Designing an antibody Fv against a Ner DNA-binding protein

A phenylalanine near the end of a helix, with a glutamate just before it and an aspartate just beyond, marks this site on the Ner winged helix-turn-helix DNA-binding domain-containing protein. All structures and binding effects here are computed, not measured.

Target: MGMIWTKPKIKCALEERGMTLTGLADLNGINPSVMRNVWTRGSRGAEKALAEFLDVKPAELFPDRYPIRKSRLLSKENEALIERAKAQRAADNGCAA

Starting Fv: VH: EVQLVQSGPELKKPGASVKVSCKASGYIYSLGLINWVRQAPGQGLEWMGWIYSNGQPTTYADDFKGRFVFSLDTSVSTAYLQISSLKAEDTAVYYCERNTLFYNWGQGTLVTVSS VL: DIQVTQSPSSLSASVGDRVTITCITSTDAKKALNWYQQKPGKVPKLLISGVSTLRPGVPSRFSGSGSGTDFTLTISSLQPEDVATYYCLQYGLGGTTFGQGTKVEIK

Backbone model:
């Protein structure tokens, strides 16, 4: 499915299923204000609740919020180092050809 | 595309118990929300309730509070309907449905209760 | 608890007739109302979802309309293969309830 999940599309999908943000929050034990603010604030519980109800992955609904980083600072530095190492190995493999 | 495959038909005597299974086959992210629907012979469709894999309390329609128990085994992507103290009026086809749109139903499981 | 009242309970019509089945809900169904066709021994087949959305593979003679609490399934020209029992369904958080069904026969 090549659908891009926007806020209006998510709300429409909930309505088609006879559901509301407040109702889904209640079903999942989530504070309704946390669910209503899901569009602007990260909430793993609210995002998971939406994803499970809509039968999609959280990364599909909120692509800018996933994957989840374990250590923000160390992870950024390590990711940069890993990317440099991958680029170096790809260049070396190309020279071998 | 997920398919719901239910267990085979059951023939039971009054007072016995039965456990109907509903397995989601194919790739799924989460088992999600499972509805159960009953249809007695020659009768209409009745919604029995739903169970949600997020750990929320199970919801039973008023007529199904008591002898009817829904459960999940997420490790094998399977939902169950257990009926205890079977009565003749429990004779029906039992359907499962996933994800609340009611687009895709299991094939149904006939439970027959007769002496 | 929501109530869904379907009418008529049965009808008999000739091939080519326009057939109308009504579904009245006790609460605003919004878009959470479906129509099903069921033939004996078969799983109910979804015809119309979300009040008016025709499902893939369903003949265009079937249509759904309505809003609020009043909903209609229409068969513009009844065919022999349309003999079945039809159900509406209101679903969602406020409750899930089928209509009683409408048995459609050919005269």
């Amino acid at each position: 499915m090549g659908m891009i999940w926007t806020k209006p599309k998510i709300k429409c999908a909930l309505e088609e299923r006879g559901m509301t943000l407040t109702g889904l929050a209640d079903l999942n034990g989530i504070n309704p204000s946390v669910m209503r603010n899901v569009w602007t604030r990260g909430s793993r519980g609210a995002e998971k609740a939406l994803a499970e109800f809509l039968d999609v992955k959280p990364a599909e609904l909120f692509p800018d919020r996933y994957p989840i980083r374990k250590s923000r600072l160390l992870s950024k530095e390590n990711e940069a180092l890993i990317e440099r190492a991958k680029a170096q190995r790809a260049a070396d493999n190309g020279c071998a050809a | 595309e997920v398919q719901l495959v239910q267990s085979g038909p059951e023939l039971k005597k009054p007072g016995a118990s039965v456990k109907v299974s509903c397995k989601a086959s194919g790739y799924i992210y989460s088992l999600g929300l499972i509805n159960w629907v009953r249809q007695a012979p020659g009768q209409g469709l009745e919604w029995m309730g739903w169970i949600y894999s997020n750990g929320q309390p199970t919801t039973y329609a008023d007529d199904f509070k008591g002898r009817f128990v829904f459960s999940l085994d997420t490790s094998v992507s399977t939902a169950y309907l257990q009926i205890s103290s079977l009565k003749a009026e429990d004779t029906a086809v039992y359907y499962c449905e996933r994800n609340t749109l009611f687009y895709n139903w299991g094939q149904g499981t006939l439970v027959t209760v007769s002496s | 608890d929501i109530q869904v009242t379907q009418s008529p309970s049965s009808l008999s019509a000739s091939v080519g007739d326009r057939v109308t089945i009504t579904c009245i809900t006790s609460t605003d169904a919004k878009k959470a109302l479906n129509w099903y066709q069921q033939k004996p021994g078969k799983v109910p087949k979804l015809l119309i979802s979300g009040v008016s959305t025709l499902r893939p593979g369903v003949p265009s003679r079937f249509s759904g309309s309505g809003s609020g609490t009043d909903f209609t399934l229409t068969i513009s020209s009844l065919q022999p293969e349309d003999v079945a029992t039809y159900y509406c369904l209101q679903y969602g958080l406020g409750g899930t309830t089928f209509g009683q069904g409408t048995k459609v026969e050919i005269k």

H: and L: mark the antibody's heavy and light chains, each numbered sequentially; unprefixed residues belong to the target. Each mutant is made from, and compared with, the best design so far, called the incumbent.

1. What is the predicted binding outcome of H:Thr100 to Val? Impaired binding. This CDR-H3 threonine rests against Phe53, whereas the mutant cannot be placed reliably on the target. Valine is nearly the same shape, so the missing hydroxyl may matter.

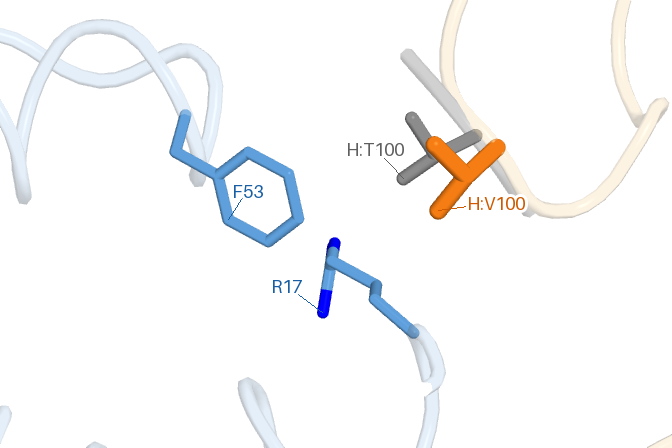
H:Thr100 to Val on the earlier pose near Arg17 and Phe53, with the old side chain gray, the new one orange and target residues blue. In every panel, a dashed line is a polar contact in that particular model; a bond that most other predictions lack is treated as absent in the text.

2. Is L:Leu93 to Asp predicted to improve on the incumbent? No, it is a step backward. The CDR-L3 leucine lies against Met19, Gly23 and Leu27, with a backbone hydrogen bond to Gly18. The mutant's position is uncertain, but a carboxylate probably suits this greasy patch poorly.

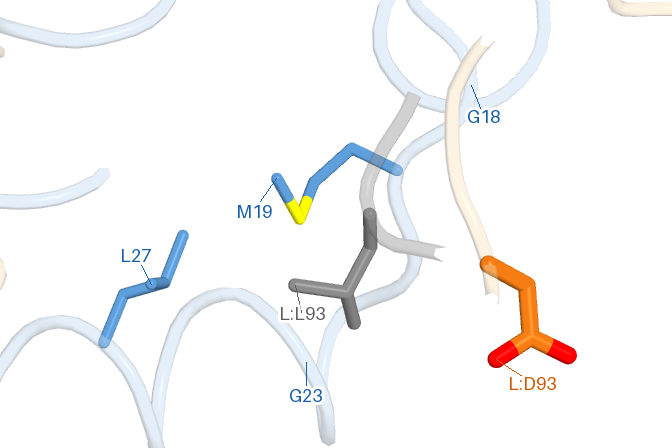
L:Leu93 to Asp on the earlier pose, with Gly18, Met19, Gly23 and Leu27.

3. Does H:Thr100 to Asp, with L:Gly92 to Phe, help or hurt in the model? It hurts badly. No dependable complex emerges. Charge beside Phe53 could be responsible, as could bulk where the CDR-L3 glycine only grazed Arg17 and Gly18.

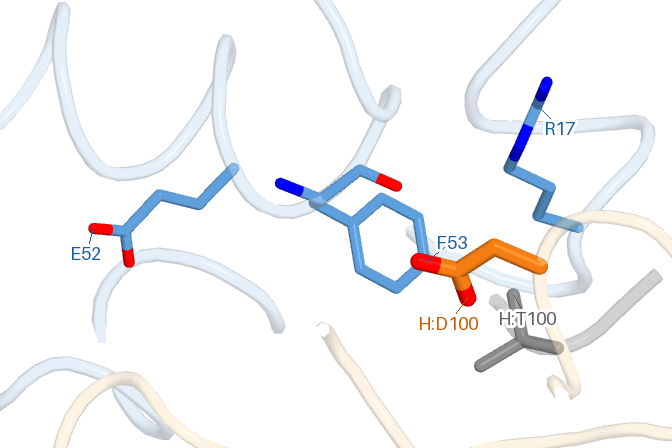
H:Thr100 to Asp on the earlier pose, with Arg17, Glu52 and Phe53.

4. Briefly, what do H:Asn99 to Asp and H:Leu101 to Tyr do to predicted binding? They greatly impair it. In CDR-H3, the asparagine brushes Arg17 and Asp55, and the leucine leans on Glu16 and Arg17. With the mutant's placement unresolved, repulsion from Asp55 and crowding by the ring are only guesses.

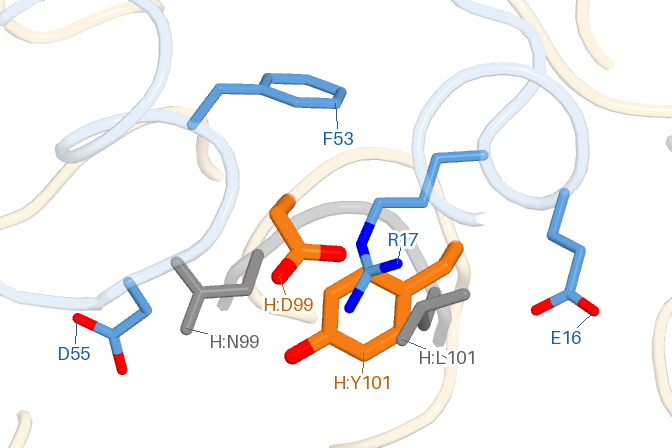
H:Asn99 to Asp and H:Leu101 to Tyr, with Glu16, Arg17, Phe53 and Asp55.

5. How does H:Arg98 to Lys change predicted affinity? It probably raises it. Either CDR-H3 side chain forms a salt bridge with Asp55, so the gain may lie elsewhere: H:Ile28 now meets Val56 and Lys57, and H:Ser53 hydrogen-bonds to Glu52, although H:Gln56 loses its bond to the Leu27 backbone. This mutant becomes the incumbent.

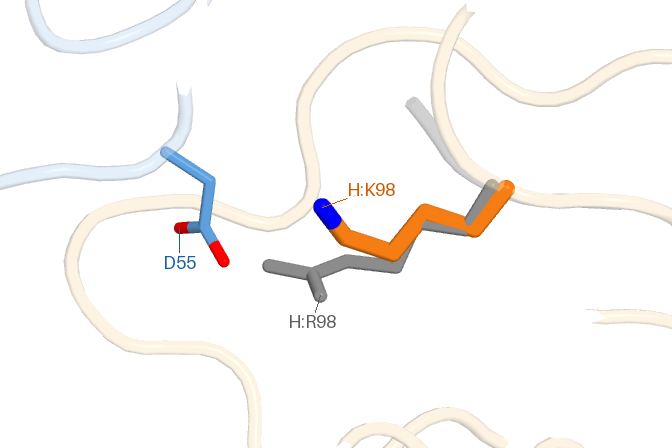
H:Arg98 to Lys beside Asp55.

6. Might H:Tyr29 to Val, with L:Gly92 to Asn, be expected to bind more poorly? Yes, far more poorly. The CDR-H1 tyrosine covers Ala51, Glu52 and Asp55 through Pro58, and its backbone bonds to Asp55. Neither new residue keeps a lasting contact, and H:Ile28 loses its hold too. Removing the broad ring is a plausible cause, though the asparagine may contribute.

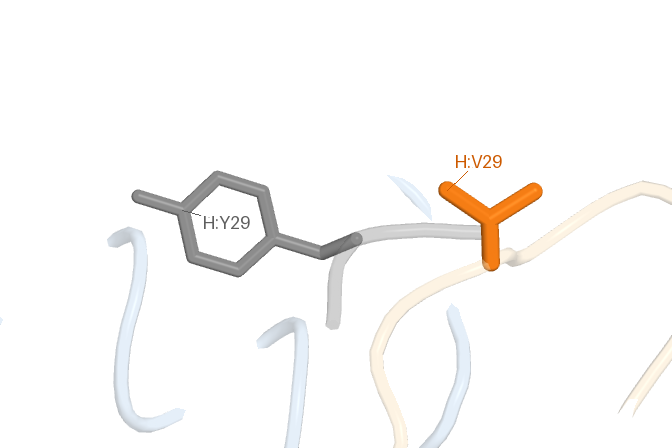
H:Tyr29 to Val, with the old binder laid onto the new pose and no target residue close enough to draw.

7. What binding outcome is computed for H:Thr100 to Ile? Impaired binding. Threonine only skims Arg17 in this incumbent, while isoleucine presses against Arg17 and Phe53; elsewhere, L:Lys31 leaves Glu15. As with valine, the result suggests that hydrocarbon is a poor substitute for the small polar side chain.

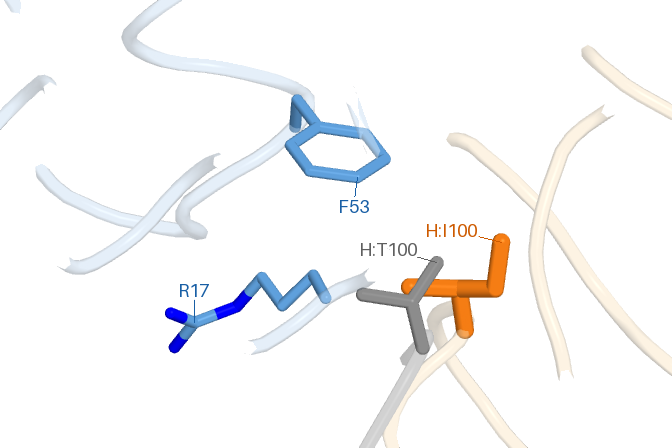
H:Thr100 to Ile, with Arg17 and Phe53.

8. Is H:Ile28 to Gly, with H:Tyr52 to Phe, a predicted improvement? No, it is a long step backward. The CDR-H1 isoleucine lies along Asp55, Val56 and Lys57, and the CDR-H2 tyrosine along Leu27, Asn28 and Glu52. The mutant yields no trustworthy complex; a looser loop or the lost hydroxyl could be to blame.

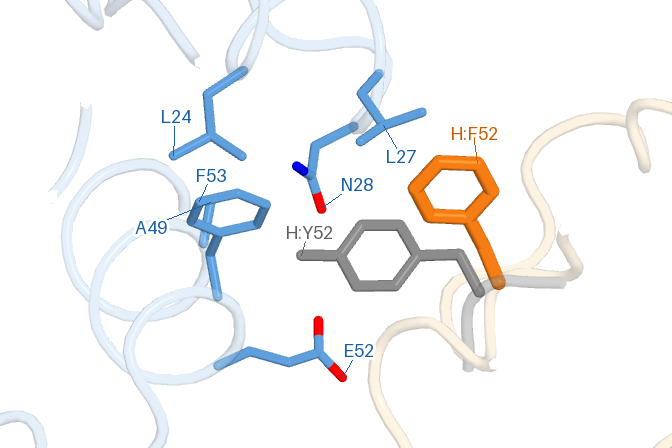
H:Tyr52 to Phe on the earlier pose, with Leu24, Leu27, Asn28, Ala49, Glu52 and Phe53.

9. Should H:Ser53 to Glu help or hurt? It is predicted to hurt. The CDR-H2 serine's hydrogen bond to Glu52 gives way to neighbouring negative charges, which likely repel. H:Asn54 picks up a bond to Glu52, but H:Ile28 loses Asp55 and Val56.

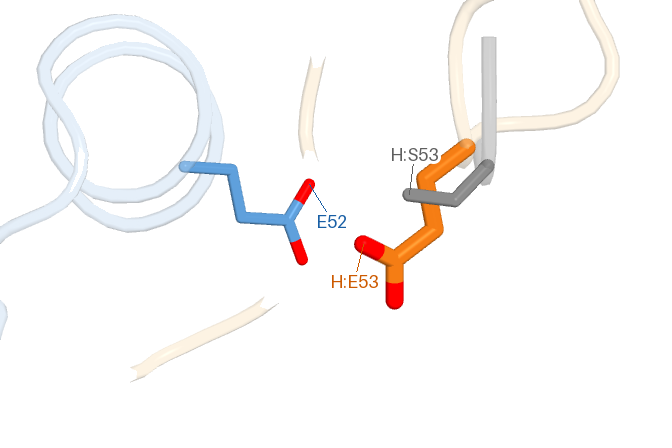
H:Ser53 to Glu beside Glu52.

10. In short, what do L:Lys31 to Arg and L:Tyr91 to Arg do to modelled binding? They improve it. In CDR-L1, lysine touched Glu15, whereas arginine also reaches Cys12, Glu16 and Cys95. In CDR-L3, arginine retains Arg17 but gives up the tyrosine's contacts with Glu16 and Gly18, including a hydrogen bond. Added positive charge may suit these glutamates, although no salt bridge appears and neither replacement is tested alone. Both enter the incumbent.

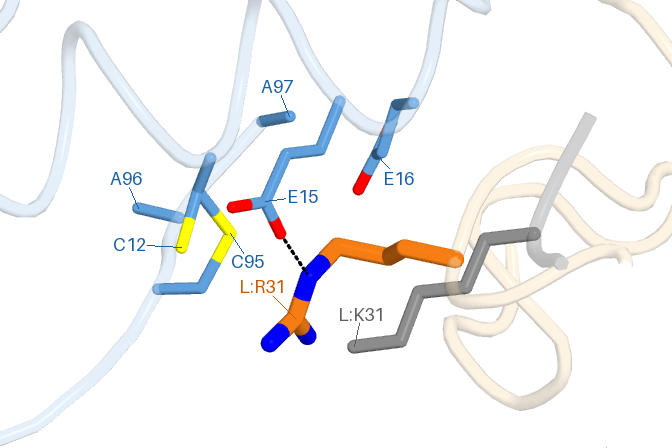
L:Lys31 to Arg, with Cys12, Glu15, Glu16, Cys95, Ala96 and Ala97.

11. How do H:Gly55 to Leu and H:Lys98 to Arg alter computed affinity? They probably raise it. The CDR-H2 glycine hardly reached Leu27, while leucine settles against Asn28. Arginine keeps the Asp55 salt bridge and also lies against that residue. H:Asn99 and H:Leu101 gain hydrogen bonds to the backbones of Arg17 and Leu54, respectively. Since lysine did better earlier, the leucine or the changed surroundings may explain the gain. Both replacements are carried forward.

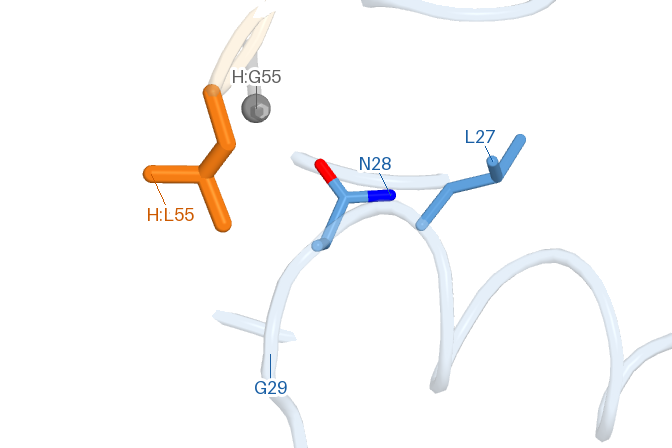
H:Gly55 to Leu, with Leu27, Asn28 and Gly29.

12. Would L:Arg31 to Lys, with L:Ala32 to Ser, be expected to bind more poorly? No, binding should be similar. Lysine gives up Cys12 but keeps Glu15 and Glu16, and serine meets Glu16 more closely than alanine did. Either positive side chain seems acceptable here. The incumbent stays.

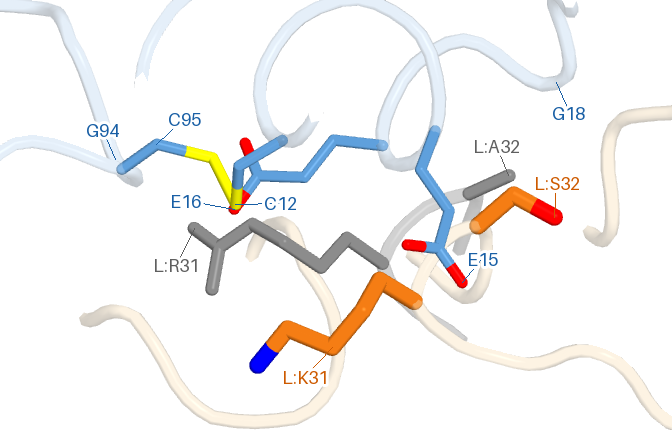
L:Arg31 to Lys and L:Ala32 to Ser, with Cys12, Glu15, Glu16, Gly18, Gly94 and Cys95.

13. What outcome is predicted for H:Leu33 to Lys with H:Tyr52 to Met? Impaired binding. Both positions still touch Phe53, but methionine trades Leu27 for Leu24 and Glu52. H:Trp50 also loses Leu27, and H:Asn54 and H:Leu55 lose Asn28. Placing a charge against Phe53 or removing the tyrosine ring could unsettle this largely nonpolar contact.

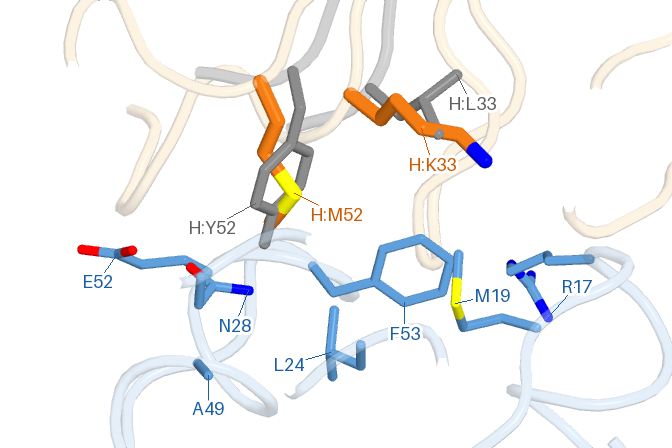
H:Leu33 to Lys and H:Tyr52 to Met, with Arg17, Met19, Leu24, Asn28, Ala49, Glu52 and Phe53.

14. Is H:Pro57 to Ser, with H:Leu101 to Pro, predicted to beat the incumbent? No, it falls far behind. Serine scarcely reaches Leu27, where the CDR-H2 proline rested. At H:101, proline keeps the backbone bond to Arg17 and touches Asp55, but loses Trp5 and the backbone bond to Leu54. Neighbouring CDR-H3 bonds to Arg17 also disappear. Proline's lack of an amide hydrogen could explain the Leu54 loss, though either replacement may be costly.

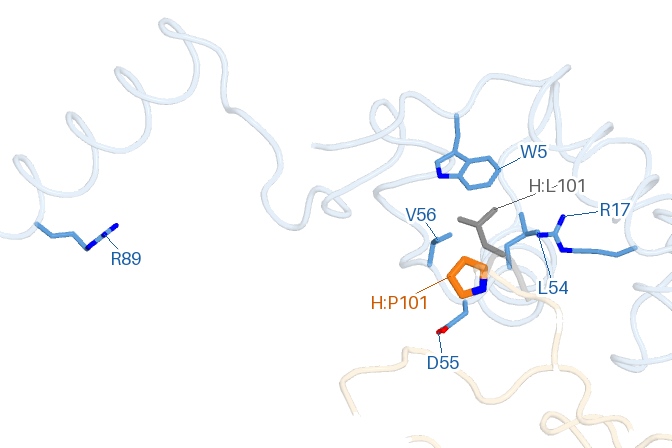
H:Leu101 to Pro, with Trp5, Arg17, Leu54, Asp55, Val56 and Arg89.

15. Does H:Ile28 to Arg, with H:Leu101 to Ile, help or hurt predicted binding? Neither. H:Ile28 now only brushes Asp55; arginine bonds to it through the backbone, touches Lys57 and forms a salt bridge with Glu60. H:Ile101 keeps Trp5 and the Leu54 bond, adding Val56 but losing the Arg17 bond. H:Tyr27 and H:Pro57 lose contacts too, so gains and losses may cancel. The incumbent stays.

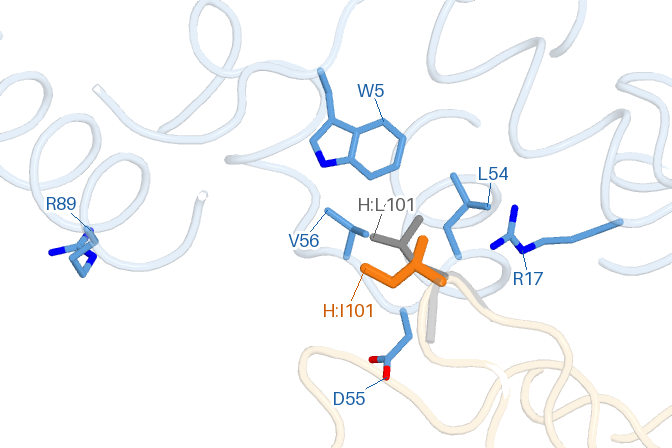
H:Leu101 to Ile, with Trp5, Arg17, Leu54, Asp55, Val56 and Arg89.

The best design is mutant 11, which has a confidently modelled interface and is predicted to bind far better than the start. It carries H:Gly55 to Leu, L:Lys31 to Arg and L:Tyr91 to Arg, with H:98 back at its original arginine.

Final Fv: VH: EVQLVQSGPELKKPGASVKVSCKASGYIYSLGLINWVRQAPGQGLEWMGWIYSNLQPTTYADDFKGRFVFSLDTSVSTAYLQISSLKAEDTAVYYCERNTLFYNWGQGTLVTVSS VL: DIQVTQSPSSLSASVGDRVTITCITSTDAKRALNWYQQKPGKVPKLLISGVSTLRPGVPSRFSGSGSGTDFTLTISSLQPEDVATYYCLQRGLGGTTFGQGTKVEIK

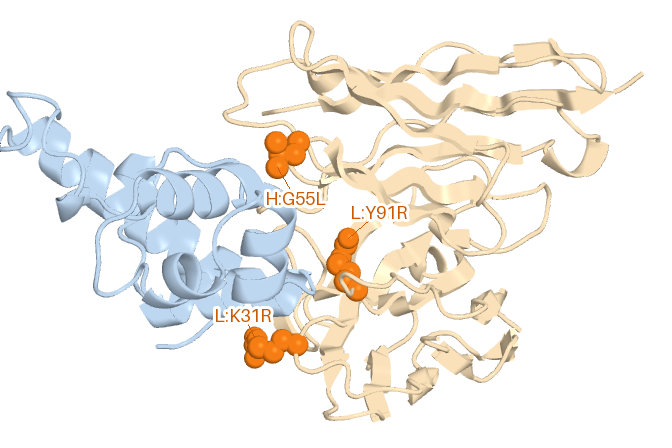
The final complex, with the target pale blue, the binder pale orange and side chains differing from the start as orange spheres.

What does this target want? The predictions favor a positive side chain at H:98 for Asp55 and a broad ring at H:29 across the stretch from Ala51 to Pro58. They favor nonpolar or aromatic cover for Phe53 and Leu27, supplied by H:Leu33, H:Trp50, H:Tyr52 and H:Pro57, with H:Leu55 against Asn28 and L:Leu93 against Met19. CDR-H3 does best with threonine at H:100 and leucine or isoleucine at H:101, whose backbone pairs with Leu54. Near Glu15 and Glu16, either arginine or lysine serves at L:31, with L:Arg91 nearby.

The predictions disfavor acids at H:53 and L:93, and valine or isoleucine at H:100. On the weaker evidence of paired replacements, they also argue against enlarging L:Gly92, trimming H:Ile28 or H:Tyr29, replacing H:Tyr52, adding acids to CDR-H3, or putting proline or tyrosine at H:101.